A minibinder for NAD(P)H-hydrate epimerase

The starting design is a 94-residue helical minibinder that rests mainly by its first two helices against NAD(P)H-hydrate epimerase from a Pelagibacteraceae bacterium. All structures and binding effects here are computed, not measured, and may be mistaken.

Target sequence, possibly one domain of the protein: MKFKKVLSIKDIKKLEIQEFKRRGNSFSLMKSAGTAAAKIILKLIKKQPTIVVCGPGNNGGDGFILAEHLRKKGYKVDVFCLQKKYYKGDALKALNQLQIKSKNILDLKIKKKSVIIDCLFGTGISRNVSGFLRKVILKINKSKQKTISIDIPSGIHGDTGKVYGYAIRANVTLALHSKKIGHTLYPGRNYCGEIIVVDIGMSKKFNNYIE

Starting binder sequence: DLEDLAEDLVGVLVKKAAGKKLDGLDAQILDMVLKNKKNINTIHPFAIRAAEEAVKKSKGKDKKHAEAVLALLKAMGADDLYDLAKEMYDDWMS

A model of the two together, with the target as the first chain:
Amino acid sequence: MKFKKVLSIKDIKKLEIQEFKRRGNSFSLMKSAGTAAAKIILKLIKKQPTIVVCGPGNNGGDGFILAEHLRKKGYKVDVFCLQKKYYKGDALKALNQLQIKSKNILDLKIKKKSVIIDCLFGTGISRNVSGFLRKVILKINKSKQKTISIDIPSGIHGDTGKVYGYAIRANVTLALHSKKIGHTLYPGRNYCGEIIVVDIGMSKKFNNYIE
Amino acid sequence: DLEDLAEDLVGVLVKKAAGKKLDGLDAQILDMVLKNKKNINTIHPFAIRAAEEAVKKSKGKDKKHAEAVLALLKAMGADDLYDLAKEMYDDWMS
């Protein structure tokens, strides 16, 4: 029986719950995901100034983990995110382990010849990007700097491929564990650039129970 | 920018009306409203305008939630909007 290679948000959530149970905690999976993403990023870029932009959820948590990995490898890494008091759960744990002094996302400055790592939102975006975050996304897109999105370009819905207000135009998208349906649908596919599926260390035996 | 803040506030209110959980970005937006108490009389009419645009751009359930938020904003004064933002923020922080 072959595994389904493109998953819904509901499917990936089911697999994650089973993996949390197997590991005895959720944070171990986040560490695996962020580390695996960082290893791919090391192959995609040279030691360039790197800007990691982190939202409030687990996509942002993956960003904190990968930023710390890049820092340990000698990269010059700037991290832009929310104030610490707005983080909870695993994302807060990841932020607490970060040895980089983070900066407020509203003060985003993009240095020339930088690589931007998009960790703003995951596949389950719940409202249109508007206001201040619209300006952040437009600044990133207008910069024309190489942009790598973690899991899915922020602003693209993981099930529908629809643009929720505004979205990051990525050169590369690192799809964690599997592609999601939104990676394959327009307009979302146009925002993804090259899609690379990253093995984040989830047990593959659970995939047999989604079909 | 107060117009951007008002637009973001409407997004939070629509999300709440839809029964969705607020996150840390939503909390930060609410906190920014609280820190702009002196500007609440400017934020309130911007929020009404942002809600009108949200109704115009939305379909189905999203349109109904945006319409509910617009009606709420029109029925309340600026001080009521500040109090609502404070209640929502305090609830999230607790």

Along the binder's first helix, D4 and E7, with nearby D1, form salt bridges to a basic patch made of target R134 and K135, while binder L5 leans on target F132. The second helix sets L25 among target P56, L82, F121 and L133, pairs D26 with target R127, and lines up A27, Q28 and D31 beside target Y86. This design is the first reference, and each candidate is built from and compared with the best design so far.

With G to A at position 24, D to H at position 26 and Q to N at position 28 introduced, predicted affinity falls sharply. These second-helix mutations add bulk near target P56, remove an acid paired with target R127 and shorten a side chain lying against target Y86. The candidate cannot be placed reliably, so its new contacts are unknown.

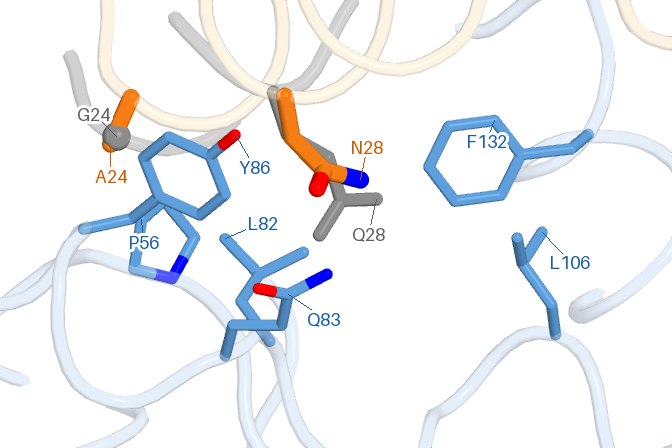
Q to N at position 28 and G to A at position 24 near target P56 and Y86, with old side chains gray, new ones orange and target residues blue. In every panel, a dashed line is a polar contact in that particular model; only those that persist from model to model count as bonds in the text.

Given L to F at position 5, E to A at position 7 and V to T at position 12, the candidate is expected to fall short of the reference in binding. On the first helix, T12 gains a hydrogen bond to target R127. However, binder F5 loses hold of target F132, and alanine cannot keep the glutamate's links to target R134 and the G131 backbone.

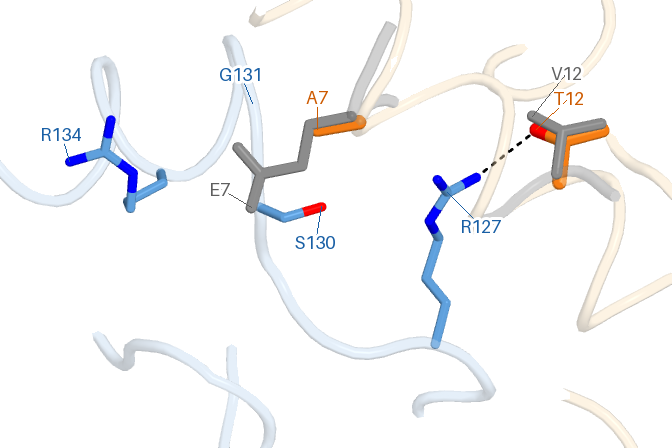
E to A at position 7 and V to T at position 12 near target R127 and R134.

When D to Y at position 8, D to R at position 23 and D to E at position 26 are applied, binding should weaken greatly. No dependable binding geometry emerges. Tyrosine may crowd the spot where aspartate bonded to target S130, G131 and F132, and arginine in the binder's loop may repel target R127.

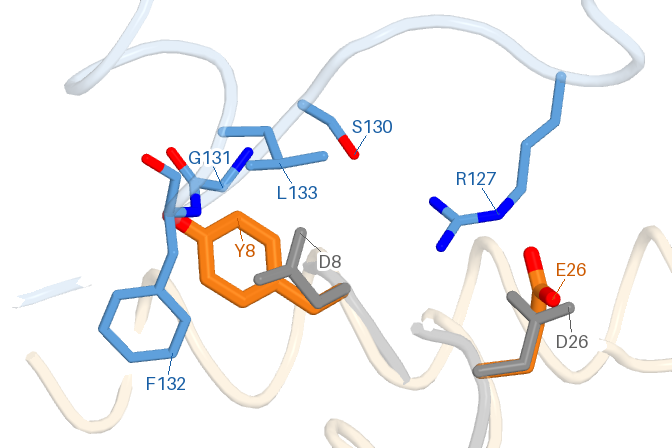
D to Y at position 8 and D to E at position 26, overlaid on the reference pose near target R127 and F132.

With E to V at position 7, L to V at position 25 and A to G at position 27, modelled affinity drops steeply. Binder V7 cannot pair with target R134, and binder D1 loses its bridge to target K135. Binder V25 still reaches the hydrophobic patch, but glycine lacks the methyl group that rested on target Y86.

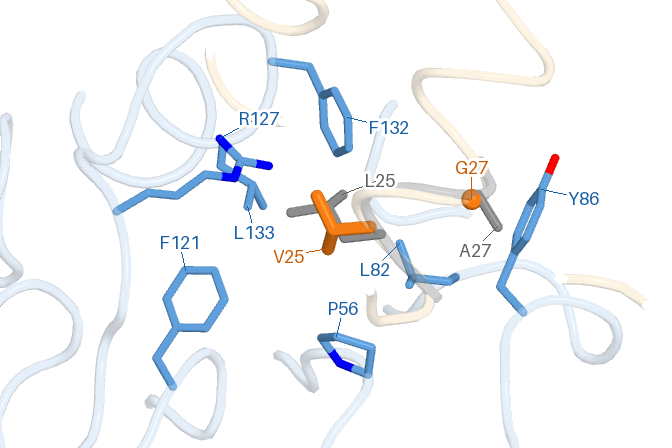
L to V at position 25 and A to G at position 27 near target L82, Y86 and L133.

Given D to S at position 8, K to T at position 15 and Y to H at position 89, the candidate is expected to surpass the reference in binding. The small serine keeps a hydrogen bond to the backbone of target F132. Threonine hydrogen-bonds to target R127, where lysine had placed a like charge, and binder D23 now forms a salt bridge with that arginine. On the fifth helix, H89 gains a hydrogen bond to target Y86. Relief of repulsion plausibly helps, though no mutation is tested alone. All three pass into the new reference.

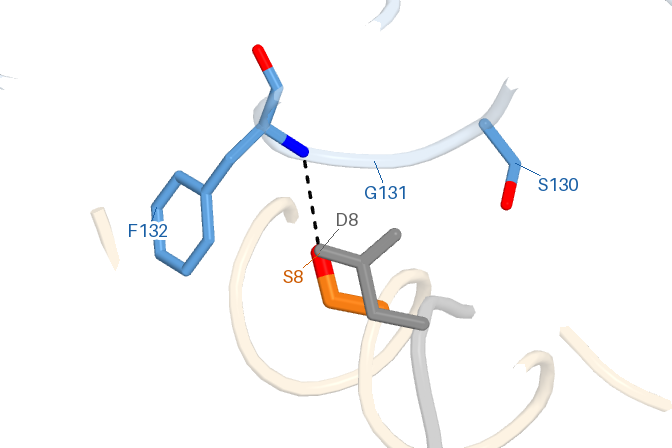
D to S at position 8 beside target S130, G131 and F132.

When L to F at position 25, D to E at position 26 and M to I at position 32 are applied, predicted binding stays about the same. Phenylalanine reaches target L106 and glutamate preserves the bridge to target R127, but isoleucine largely withdraws from target L106 and F132. Gains and losses may cancel, and the reference stands.

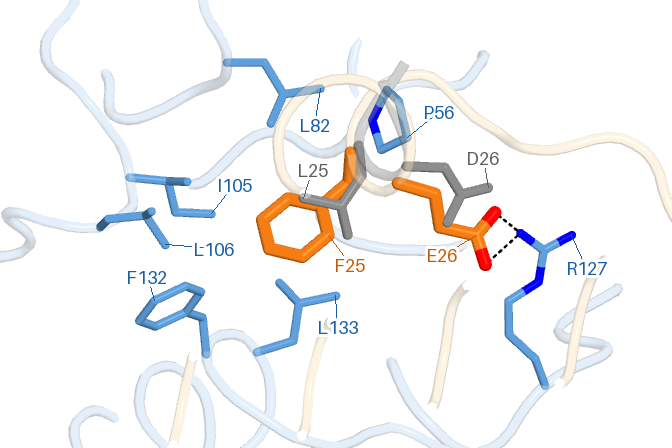
L to F at position 25 and D to E at position 26 near target L106 and R127.

With L to V at position 5, S to F at position 8 and Q to V at position 28 introduced, computed affinity falls. The shorter binder V5 no longer holds target F132. Binder F8 and V28 keep nonpolar contact, but their side chains cannot hydrogen-bond to the target backbone at F132 and Q83 as serine and glutamine did.

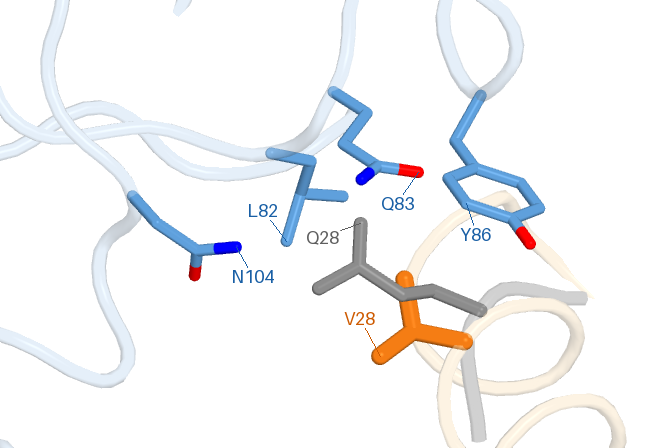
Q to V at position 28 beside target L82, Q83 and Y86.

Given D to W at position 4, S to I at position 8 and T to Q at position 15, the candidate is expected to bind less well than the reference. Tryptophan reaches target L106 but gives up salt bridges to target R134 and K135. The other mutations forfeit hydrogen bonds to target F132 and R127, a loss that the added bulk apparently does not repay.

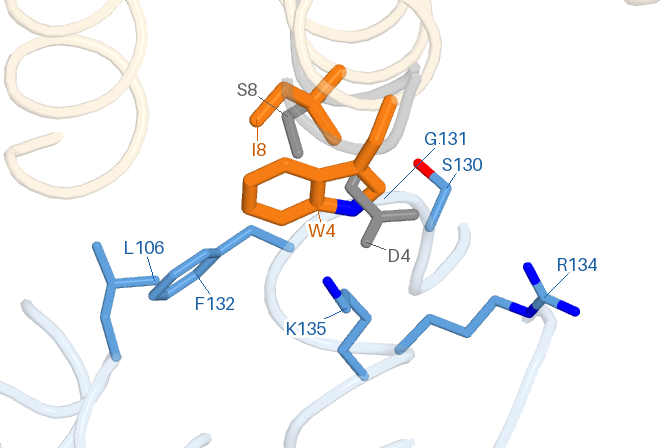
D to W at position 4 and S to I at position 8 near target F132, R134 and K135.

When L to F at position 5, G to Y at position 24 and A to L at position 27 are applied, predicted binding weakens severely. The binder's placement becomes uncertain. Its G24 and A27 lay close to target Y86, so larger side chains may hold the second helix off the surface.

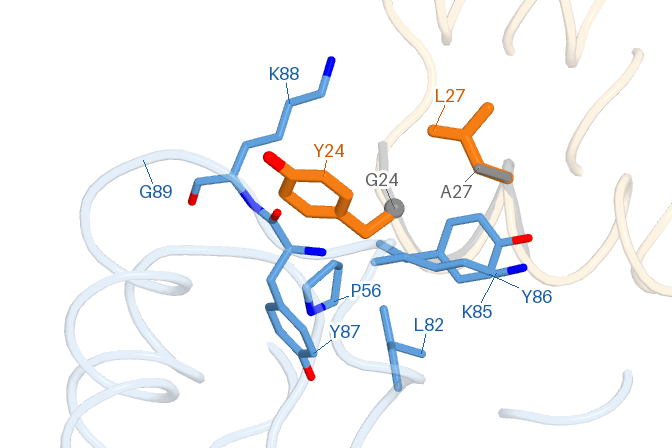
G to Y at position 24 and A to L at position 27, overlaid on the reference pose near target P56 and Y86.

With D to I at position 4, G to F at position 24 and D to W at position 31, predicted affinity plunges. There is no trustworthy model of the new contacts. The mutations remove acids that bonded to target R134, K135 and Y86, and put a ring where glycine skimmed target P56 and L82.

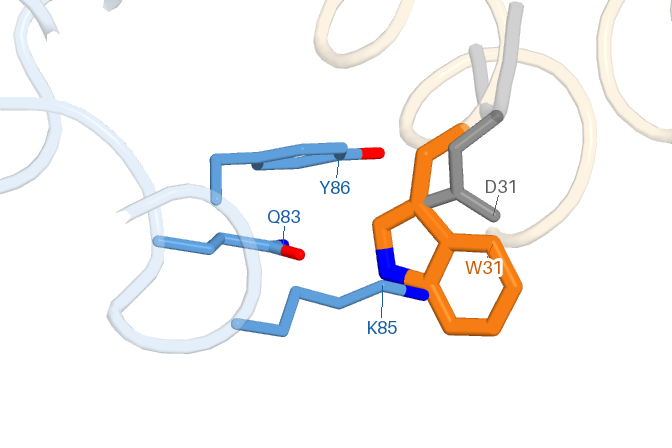
D to W at position 31 beside target Q83, K85 and Y86.

Given D to A at position 4, L to M at position 25 and F to L at position 46, the candidate is expected to bind better than the reference. Alanine still rests against target F132 and K135, although the aspartate's salt bridges are gone. Flexible methionine keeps the leucine's contacts with target L82 and L133, and binder I29 now meets target F132. Position 46, on the third helix, has no lasting target contact before or after. The contacts do not clearly explain the gain. This candidate becomes the reference, with all three mutations kept.

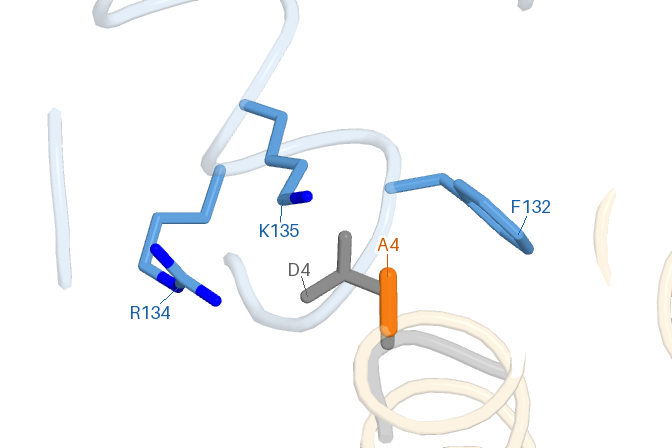
D to A at position 4 beside target F132, R134 and K135.

When S to G at position 8, K to Q at position 20 and Q to A at position 28 are applied, modelled binding weakens. Each mutation removes a hydrogen bond to the target backbone, at F132, S126 and Q83 respectively, which suggests that these polar anchors matter as a group.

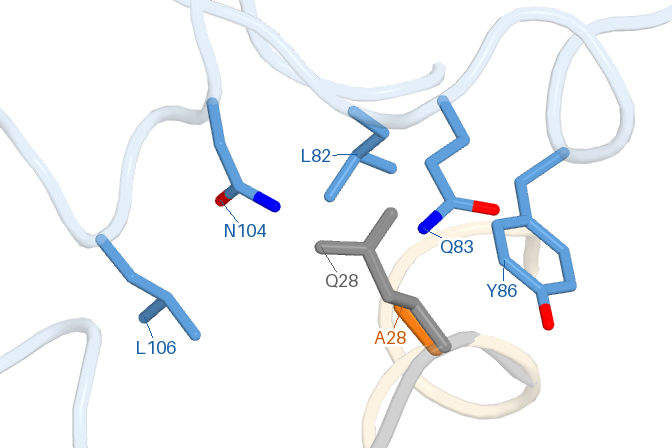
Q to A at position 28 beside target L82, Q83 and Y86.

With D to N at position 1, L to F at position 5 and Q to S at position 28 introduced, computed affinity declines. Neutral asparagine loses the salt bridge to target K135, while phenylalanine maintains contact with target F132. Serine is polar but seems too short to reach target L82 and the Q83 backbone.

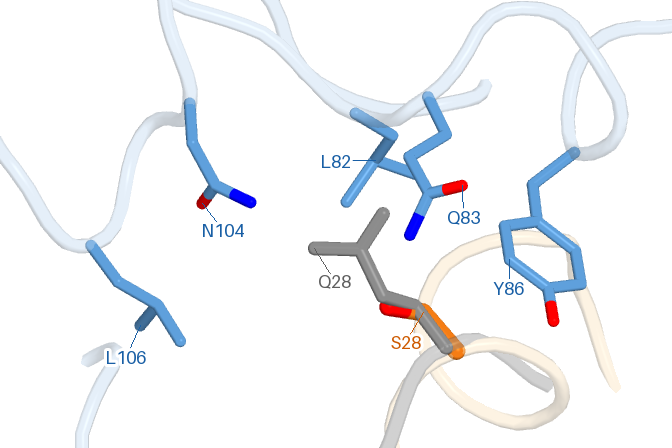
Q to S at position 28 beside target L82, Q83 and Y86.

Given M to F at position 25, K to S at position 38 and E to K at position 87, the candidate is expected to roughly equal the reference in binding. The ring spreads farther than methionine, adding target G55, P56, I105 and F121, while the other two positions stay out of steady contact. Broader packing brings no evident advantage, and the reference is retained.

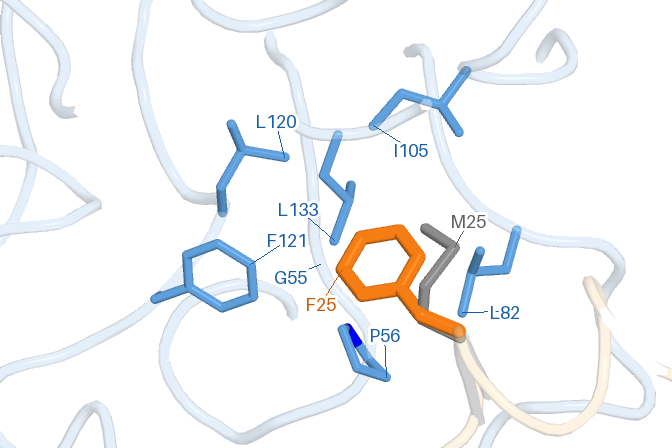
M to F at position 25 among target P56, L82, F121 and L133.

When D to N at position 23, G to A at position 24 and D to S at position 62 are applied, predicted binding weakens greatly. Asparagine loses the salt bridge to target R127, and the alanine methyl presses against target P56 and Y86, perhaps where there is little room. Position 62, on the fourth helix, engages the target in neither form.

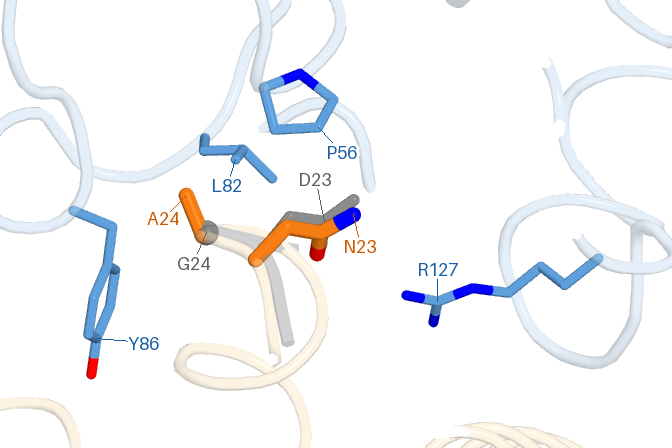
G to A at position 24 and D to N at position 23 near target P56, Y86 and R127.

With L to S at position 5, E to R at position 7 and T to I at position 15, modelled affinity falls. Serine lets go of target F132. Arginine reverses the charge that paired with target R134 and loses the bond to the target's G131 backbone. Isoleucine lies against target R127 much as threonine did.

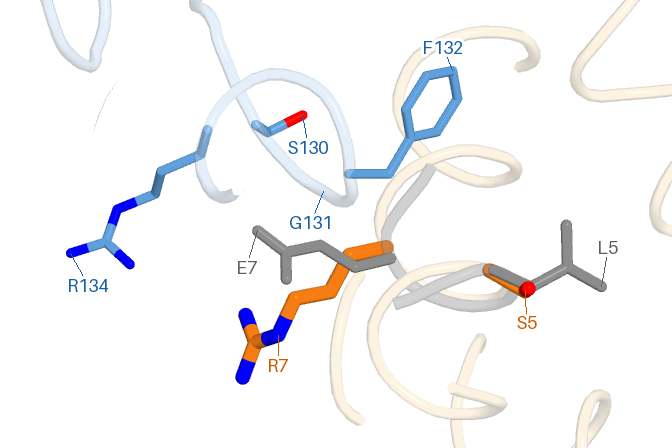
E to R at position 7 and L to S at position 5 near target F132 and R134.

Given S to F at position 8, K to H at position 20 and D to V at position 23, the candidate is expected to bind far less well than the reference. Hydrogen bonds to the target backbone at F132 and S126 disappear, as does the loop's salt bridge to target R127. The new phenylalanine covers target F132 and K135, possibly displacing binder D1 and A4, which lose their contacts there.

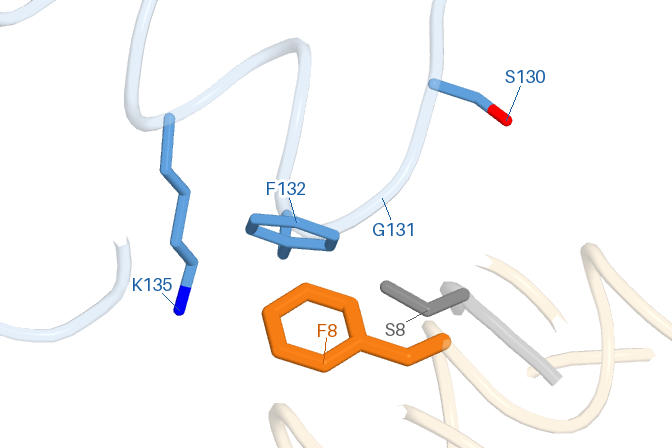
S to F at position 8 beside target G131, F132 and K135.

The best design overall combines D to A at position 4, D to S at position 8, K to T at position 15, L to M at position 25, F to L at position 46 and Y to H at position 89. It is predicted to bind far better than the starting design, through a confidently modelled interface.

Final binder sequence: DLEALAESLVGVLVTKAAGKKLDGMDAQILDMVLKNKKNINTIHPLAIRAAEEAVKKSKGKDKKHAEAVLALLKAMGADDLYDLAKEMHDDWMS

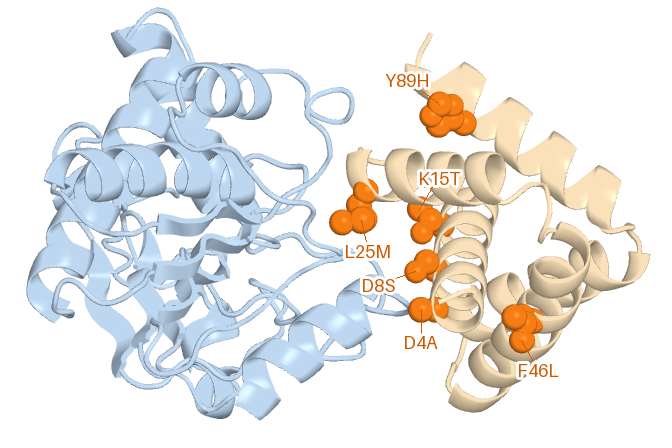
The final complex, with the target pale blue, the binder pale orange and side chains that differ from the start as orange spheres.

Because the mutations come in groups, preferences at single positions remain inferences. The predictions favor a hydrophobic center, with binder L5, I29 and M32 around target F132 and methionine or phenylalanine at position 25 against target L82 and L133. Around it they favor acids at binder positions 7, 23 and 26 to meet target R134 and R127, and a neutral threonine at position 15. The acid at position 4 appears dispensable. Binder S8, K20 and Q28 supply polar groups of suitable reach for the target backbone, while D31 and H89 hydrogen-bond to target Y86.

The predictions also favor keeping binder G24 and A27 where the second helix approaches the target closely. Every candidate that enlarges G24 or removes the charge of binder D23 is predicted to bind far less well. These are the clearest changes to avoid, followed by bulk at position 8 and any replacement that costs binder E7 or Q28 its hydrogen bond to the target backbone.